# Reading the interface of a minibinder against a nucleotidyltransferase domain-containing protein

The target was a nucleotidyltransferase domain-containing protein from Bacillota, possibly a single domain of it.

Target sequence: MPSQRIRQDIEQIVQAYTDLLRKELDLQSVYIFGSYVNGNATEDSDIDVAVVANDFSGDSIEDTMRLMKIRREVDIRIEPHPFQSEDFQDDYPFVKEILENGSEVFSQPVR

The starting binder, a 90-residue miniprotein: MEQKVRNLFRTVLNFAREELQKDMAEFLARQFLRYGREIIGKAPHPEEIKVILEKGAAAANLFVAGRISQDELLRRLESLFREFEEVAGQ

Predicted starting complex, target first:
């Protein structure tokens, strides 16, 4: 019952966010992680979203603010976490946790 | 650490010159306070820089509360950045 770990309304919210992100970023992938994946979410929980792209500036404040401007059009509960693609590697424990336990919403198509 | 604070001010000022929404200002206030906690022991004049960062958070929170306009927030942040540059340039 894999869809029941991530409620469909949360998946739809993050899919809508992803659609907007694709218009503004060279987007590599998007993951949901944190309380909504762990089953600990409440109605007030942030929706933790890892956003992996090739064209972030590398300044985490600037990149996060850019992502927050976009979430305003979707759902303010989205808590975005920007990663440059080169930094999104399983060598880092935080990233490894997202890759192993997060829910992938988008990745670049294999062509 | 001082370069991180300089970058924070530059980013905040760029966003304050555009339309700044309440949730973004709340995020920026949190970043000013976080950097203020992190600066202690990592820079010359850490207490003076910490106070400047706290004033930045206070200004952002006043904007969130509707007590000052975005133009007034911008003016205060510009003044705080100049204060930071003077302290950090020593």
């Amino acid at each position: 019952m894999p869809s029941q770990r991530i409620r469909q309304d949360i998946e739809q919210i993050v899919q809508a966010y992803t659609d907007l992100l694709r218009k503004e970023l060279d987007l590599q992938s998007v993951y949901i992680f944190g309380s909504y994946v762990n089953g600990n979410a409440t109605e007030d929980s942030d929706i933790d979203v890892a956003v992996v792209a090739n064209d972030f500036s590398g300044d985490s404040i600037e990149d996060t603010m850019r992502l927050m401007k976009i979430r305003r059009e979707v759902d303010i509960r989205i808590e975005p976490h920007p990663f440059q693609s080169e930094d999104f590697q399983d060598d880092y424990p935080f990233v490894k946790e997202i890759l192993e336990n997060g829910s992938e919403v988008f990745s670049q198509p294999v062509r | 650490m001082e370069q991180k604070v300089r970058n924070l001010f530059r980013t905040v000022l760029n966003f304050a010159r555009e339309e700044l929404q309440k949730d973004m200002a709340e995020f920026l206030a949190r970043q000013f306070l976080r950097y203020g906690r992190e600066i202690i022991g990592k820079a010359p004049h850490p207490e003076e820089i910490k106070v400047i960062l706290e004033k930045g958070a206070a200004a952002a929170n006043l904007f969130v509360a509707g007590r000052i306009s975005q133009d007034e927030l911008l003016r205060r942040l510009e003044s705080l950045f100049r204060e930071f540059e003077e302290v950090a340039g020593q």

The site lay along a helical stretch of the target, where Ile61, Met65 and Met68 formed a hydrophobic patch. Acidic Asp59 and Glu62 sat toward one end, and basic Lys69, Arg71 and Arg72 toward the other. The binder faced it with helices 1 and 2 and the loop between them. Nothing here was measured; every structure and outcome was predicted.

## Round 1: Q21D

The binder with Q21D was predicted to roughly match the running best, the starting design. In the binder's loop, Gln21 had rested against target Arg72, and aspartate formed a salt bridge there instead. Exposed charge pairs often gain little, because water already solvates both partners well. Gln21 stayed.

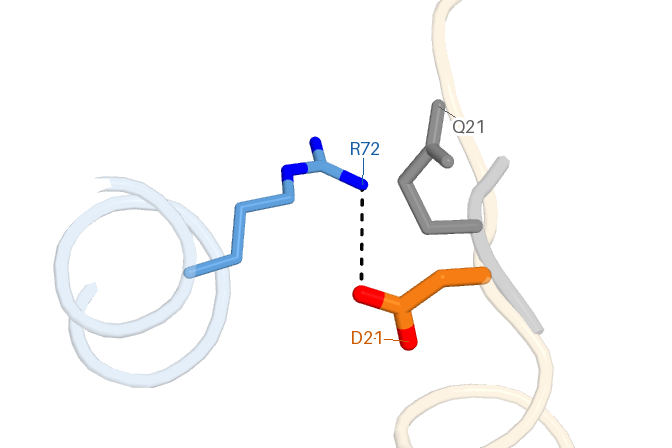
Q21D beside target Arg72, with the old side chain gray, the new one orange and the target blue. Only one of the repeated predictions is pictured each time, with dashes for its possible hydrogen bonds; the text follows the consensus of the predictions, so the two can differ.

## Round 2: M24F

With M24F, predicted binding suffered. Met24, in helix 2, lay against target Met65, Met68 and Lys69. Phenylalanine kept those partners and reached target Arg72, but binder Thr11 lost touch with target Ile61. The rigid ring may have shifted the binder where flexible methionine could adapt. Met24 was retained.

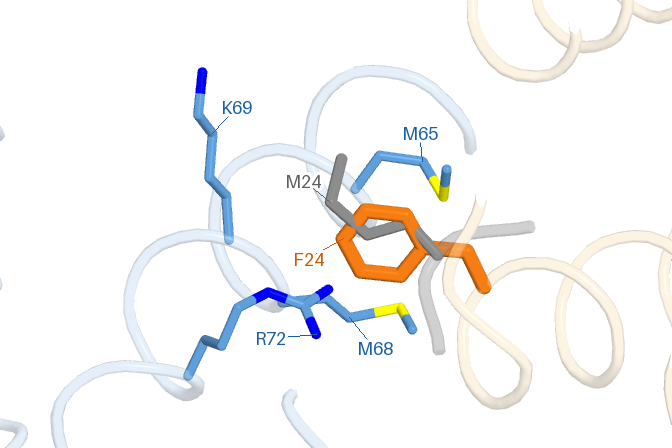
M24F with target Met65, Met68, Lys69 and Arg72.

## Round 3: Y35N

The outcome of Y35N for modelled engagement of the target was a loss. Tyr35, in helix 2, had leaned on target Ile61, whereas asparagine made no lasting contact. A short polar side chain probably left this hydrophobic edge less covered, and Tyr35 remained.

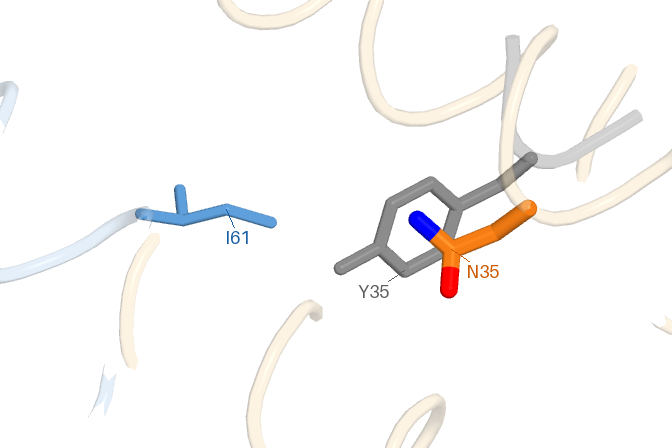
Y35N with target Ile61.

## Round 4: D23Y and Q31M

Computed against the running best, D23Y with Q31M was strongly negative for binding. In helix 2, Asp23 had formed a salt bridge with target Arg71, and Gln31 had contacted target Ile61. The variant could not be placed reliably on the target and was dropped. Losing the charge pair was a plausible cause, but neither mutation was tested alone.

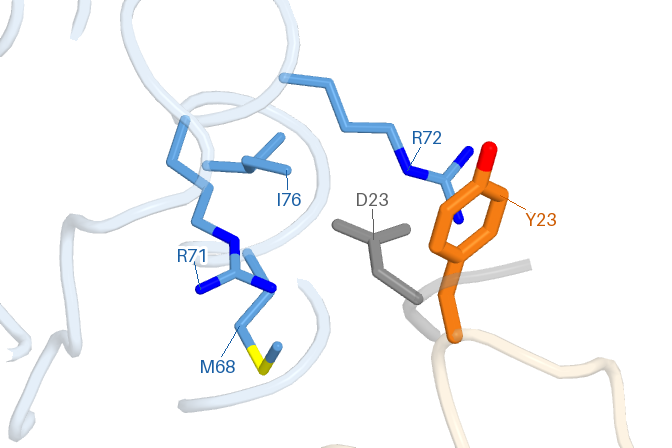
D23Y with target Met68, Arg71, Arg72 and Ile76.

## Round 5: L20Y and F27Y

The binder with L20Y and F27Y was predicted to fall far below the running best. Its loop residue Leu20 had only grazed target Met65, while Phe27, in helix 2, had covered target Ile61, Thr64, Met65 and Met68. No dependable complex emerged. Burying a hydroxyl at position 27 may have been costly, although L20Y could also have contributed. Neither was kept.

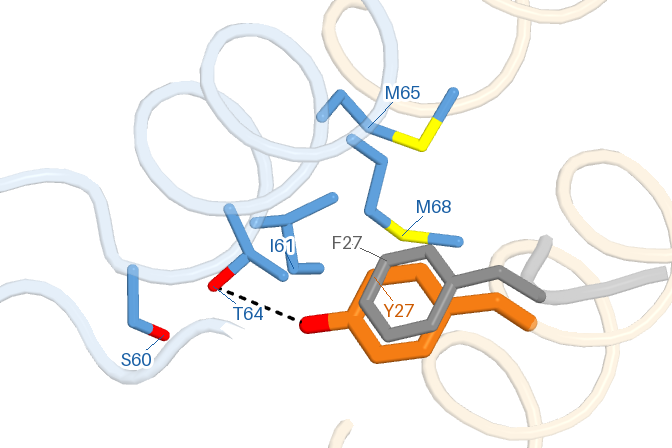
F27Y with target Ser60, Ile61, Thr64, Met65 and Met68.

## Round 6: T11F

With T11F, modelled binding weakened. Thr11, in helix 1, touched target Ile61 and Glu62, and phenylalanine added target Met65. Broader contact did not explain the decline; perhaps the ring crowded the site's acidic end. Thr11 stayed.

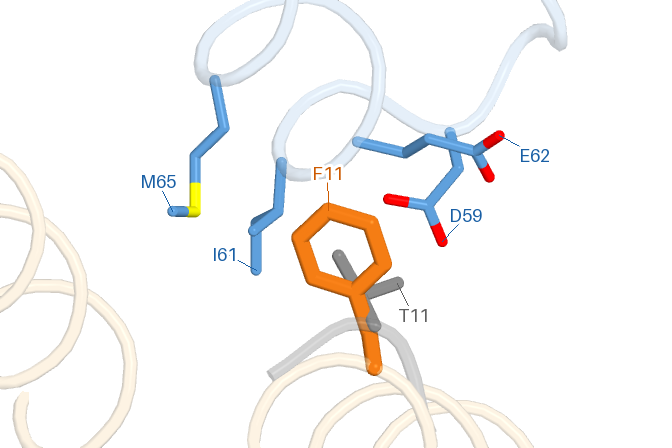
T11F with target Asp59, Ile61, Glu62 and Met65.

## Round 7: F27S

The outcome of F27S was a large loss in predicted engagement. Binder Phe27 had spanned target Ile61, Thr64, Met65 and Met68, and with serine no reliable binding arrangement was found. This single mutation suggested that the hydrophobic patch needed a large nonpolar partner. Phe27 was retained.

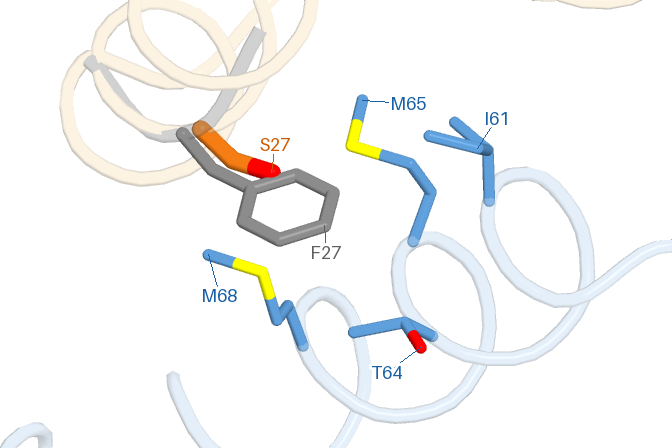
F27S laid onto the earlier design's pose, with target Ile61, Thr64, Met65 and Met68.

## Round 8: T11E

Compared with the running best, T11E was negative for computed binding. Glutamate kept threonine's contact with target Ile61 but sat near target Asp59 and Glu62, which probably repelled it. Elsewhere, binder Leu8 lost target Ile61 and binder Met24 lost target Met68, while binder Phe15 and Leu20 gained contacts. The mutation was discarded.

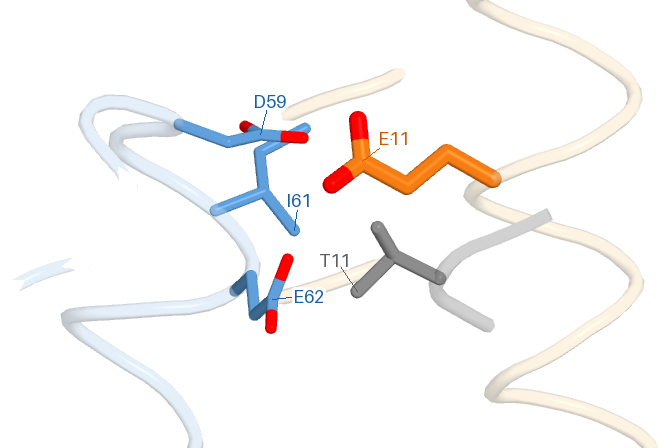
T11E with target Asp59, Ile61 and Glu62.

## Round 9: Q21E

The binder with Q21E was expected to bind about as well as the running best. Glutamate preserved the loop's contact with target Arg72 and added a salt bridge, and binder Asp23 also paired with that arginine. As with Q21D, extra charge pairing brought no evident benefit, so Gln21 remained.

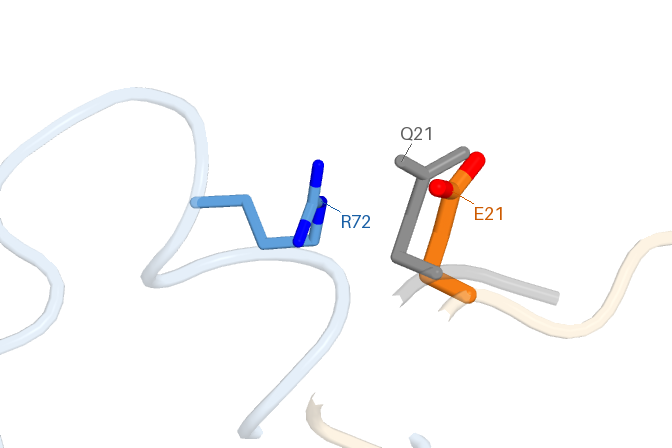
Q21E with target Arg72.

## Round 10: Q21Y and Q31N

With Q21Y and Q31N together, predicted binding improved, and both entered the running best. Like the glutamines they replaced, binder Tyr21 met target Arg72 and binder Asn31 met target Ile61. Binder Asp23 gained a salt bridge to Arg72, while binder Thr11 lost contact with Ile61. Aromatic rings can lie favorably against arginine's flat, charged group, but neither mutation could be credited alone.

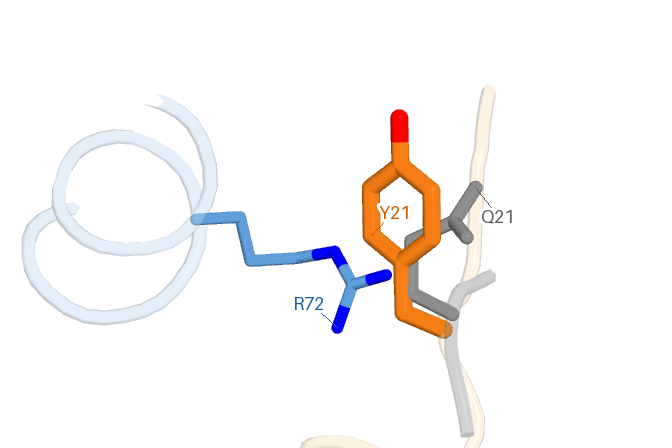
Q21Y with target Arg72.

## Round 11: F15Y

The outcome of F15Y for modelled engagement was an improvement, and it was carried forward. Both rings at this helix 1 position rested on target Met65, so the contacts did not explain the gain. The hydroxyl possibly suited the patch's polar border.

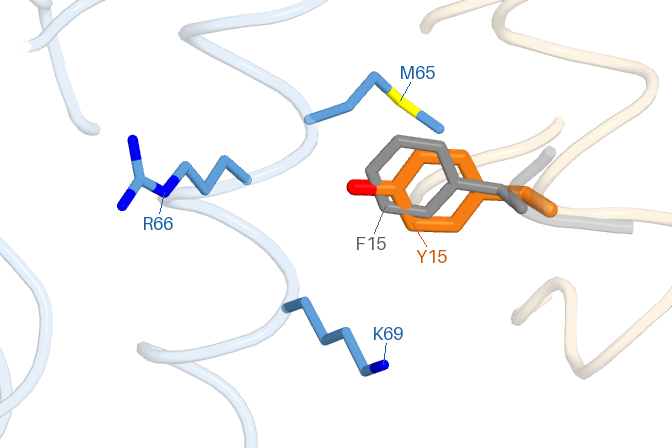
F15Y with target Met65, Arg66 and Lys69.

## Round 12: L13V

Computed against the running best, L13V was essentially flat for binding. Neither leucine nor valine at this helix 1 position made sustained contact with the target, and the binder apparently tolerated the smaller side chain. Leu13 stayed.

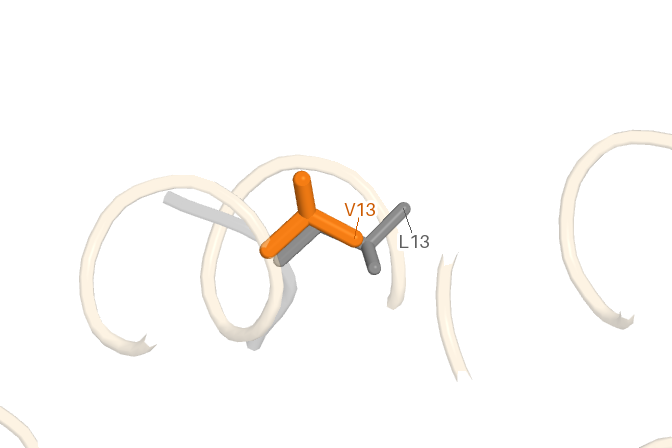
L13V, with no target residue near enough to draw.

## Round 13: Y21R

The binder with Y21R was predicted to underperform the running best. Arginine still lay against target Arg72, as tyrosine had, but now brought positive charges together, and binder Asp23 lost its bridge to Arg72. Repulsion seemed likely, since neutral and acidic residues had been tolerated at this loop position. Tyr21 was retained.

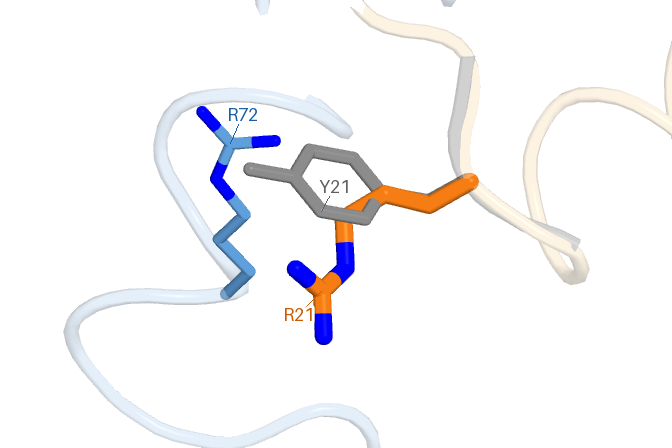
Y21R with target Arg72.

## Round 14: Y35I

With Y35I, predicted binding was largely unaffected, and Tyr35 remained. By now this helix 2 residue only brushed target Ile61, as did isoleucine. The contrast with Y35N could have reflected either isoleucine's hydrophobic character or a position that had become more peripheral.

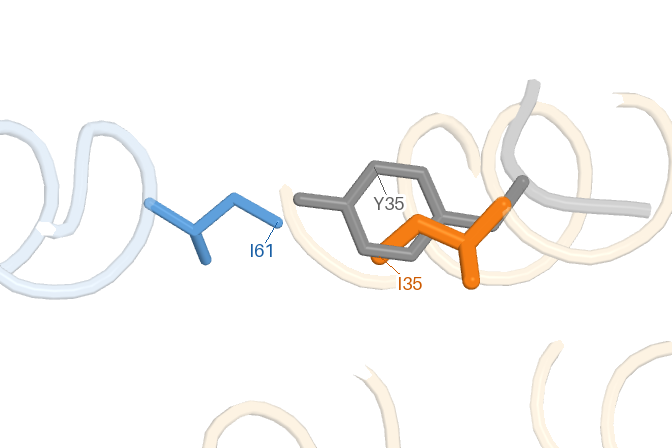
Y35I with target Ile61.

## Round 15: V12A

The outcome of V12A was a gain in computed engagement, and Ala12 joined the running best. Neither residue at this helix 1 position consistently touched the target, so contacts offered no explanation. Alanine favors helices more than β-branched valine does and may have steadied the binder.

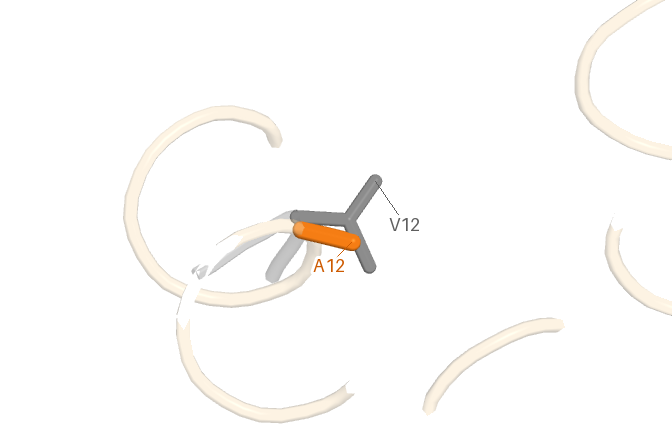
V12A, with no target residue near enough to draw.

## Round 16: L28F

Set against the running best, L28F was negative for predicted binding. Both side chains reached target Met65 from helix 2, but with phenylalanine, binder Met24 lost target Met68 while binder Thr11 regained target Ile61. The added bulk probably disturbed neighboring packing. Leu28 stayed.

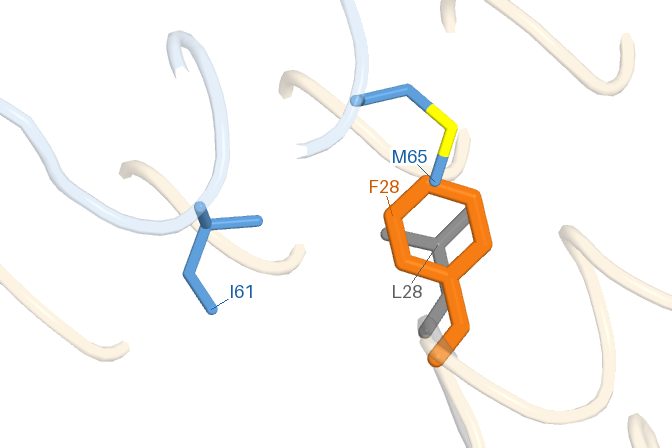
L28F with target Ile61 and Met65.

## Round 17: F27W

The binder with F27W roughly matched the running best in predicted binding. Tryptophan covered target Ile61, Thr64, Met65 and Met68, just as phenylalanine had. A large, mostly nonpolar ring seemed sufficient, with no reward for further size. Phe27 remained.

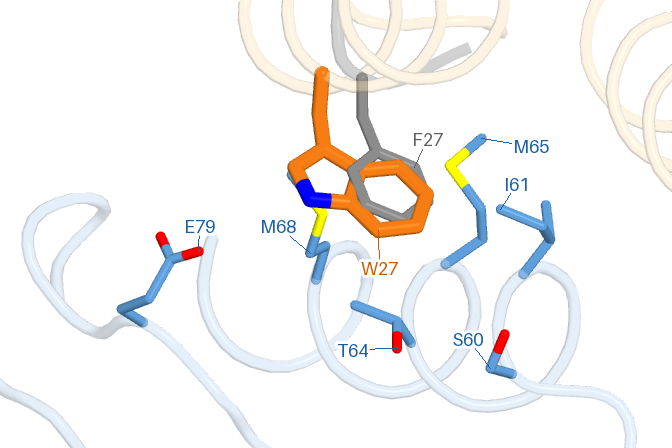
F27W with target residues including Ile61, Thr64, Met65 and Met68.

## Round 18: R10K and G36A

With R10K and G36A, modelled binding hardly changed. Binder positions 10 and 36, in helices 1 and 2 respectively, had no persistent target contact before or after, consistent with a minor role. Neither mutation was adopted.

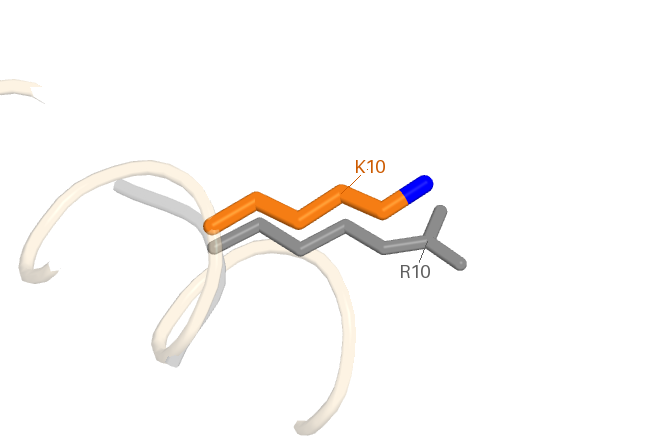
R10K, with no target residue near enough to draw.

## Round 19: T11K

The outcome of T11K for predicted engagement was a large loss. Binder Thr11 had been touching target Met65; lysine instead met target Asp59, Ile61 and Glu62, forming a salt bridge with Asp59. These attractive-looking contacts did not explain the drop. Since phenylalanine and glutamate had also lost ground, the position probably preferred a compact residue. Thr11 was retained.

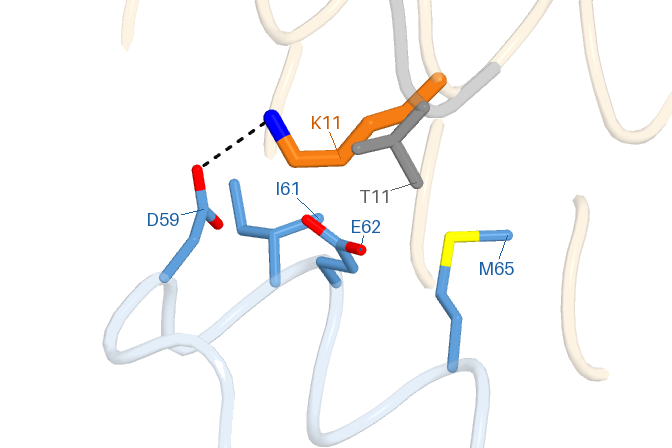
T11K with target Asp59, Ile61, Glu62 and Met65.

## The final design

The overall best came from round 15. It carried V12A, F15Y, Q21Y and Q31N, had a confidently modelled interface, and was predicted to bind far better than the start.

Final sequence: MEQKVRNLFRTALNYAREELYKDMAEFLARNFLRYGREIIGKAPHPEEIKVILEKGAAAANLFVAGRISQDELLRRLESLFREFEEVAGQ

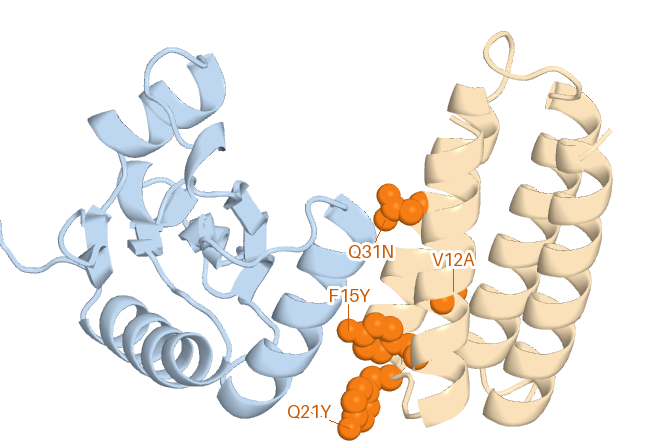
The whole final complex, with the target pale blue, the binder pale orange and side chains differing from the start as orange spheres.

## What this target wants

The predictions favored hydrophobic cover over target Ile61, Met65 and Met68, centered on phenylalanine or tryptophan at binder position 27 and supported by binder Met24 and Leu28. Around this core, binder Leu8 and Asn31 met target Ile61, while binder Thr11 and Tyr15 met target Met65. Tyrosine was preferred to phenylalanine at position 15, and alanine to valine at the noncontacting position 12.

At the basic end, the favored arrangement paired binder Asp23 with target Arg71 and Arg72 and laid binder Tyr21 against Arg72, although that tyrosine had arrived together with Asn31.

In the binder, the predictions argued against small polar residues at position 27 and possibly 35, phenylalanine at 24 or 28, positive charge at 21, and long or bulky side chains at 11. They favored a well-fitted hydrophobic core over simply adding contacts or salt bridges.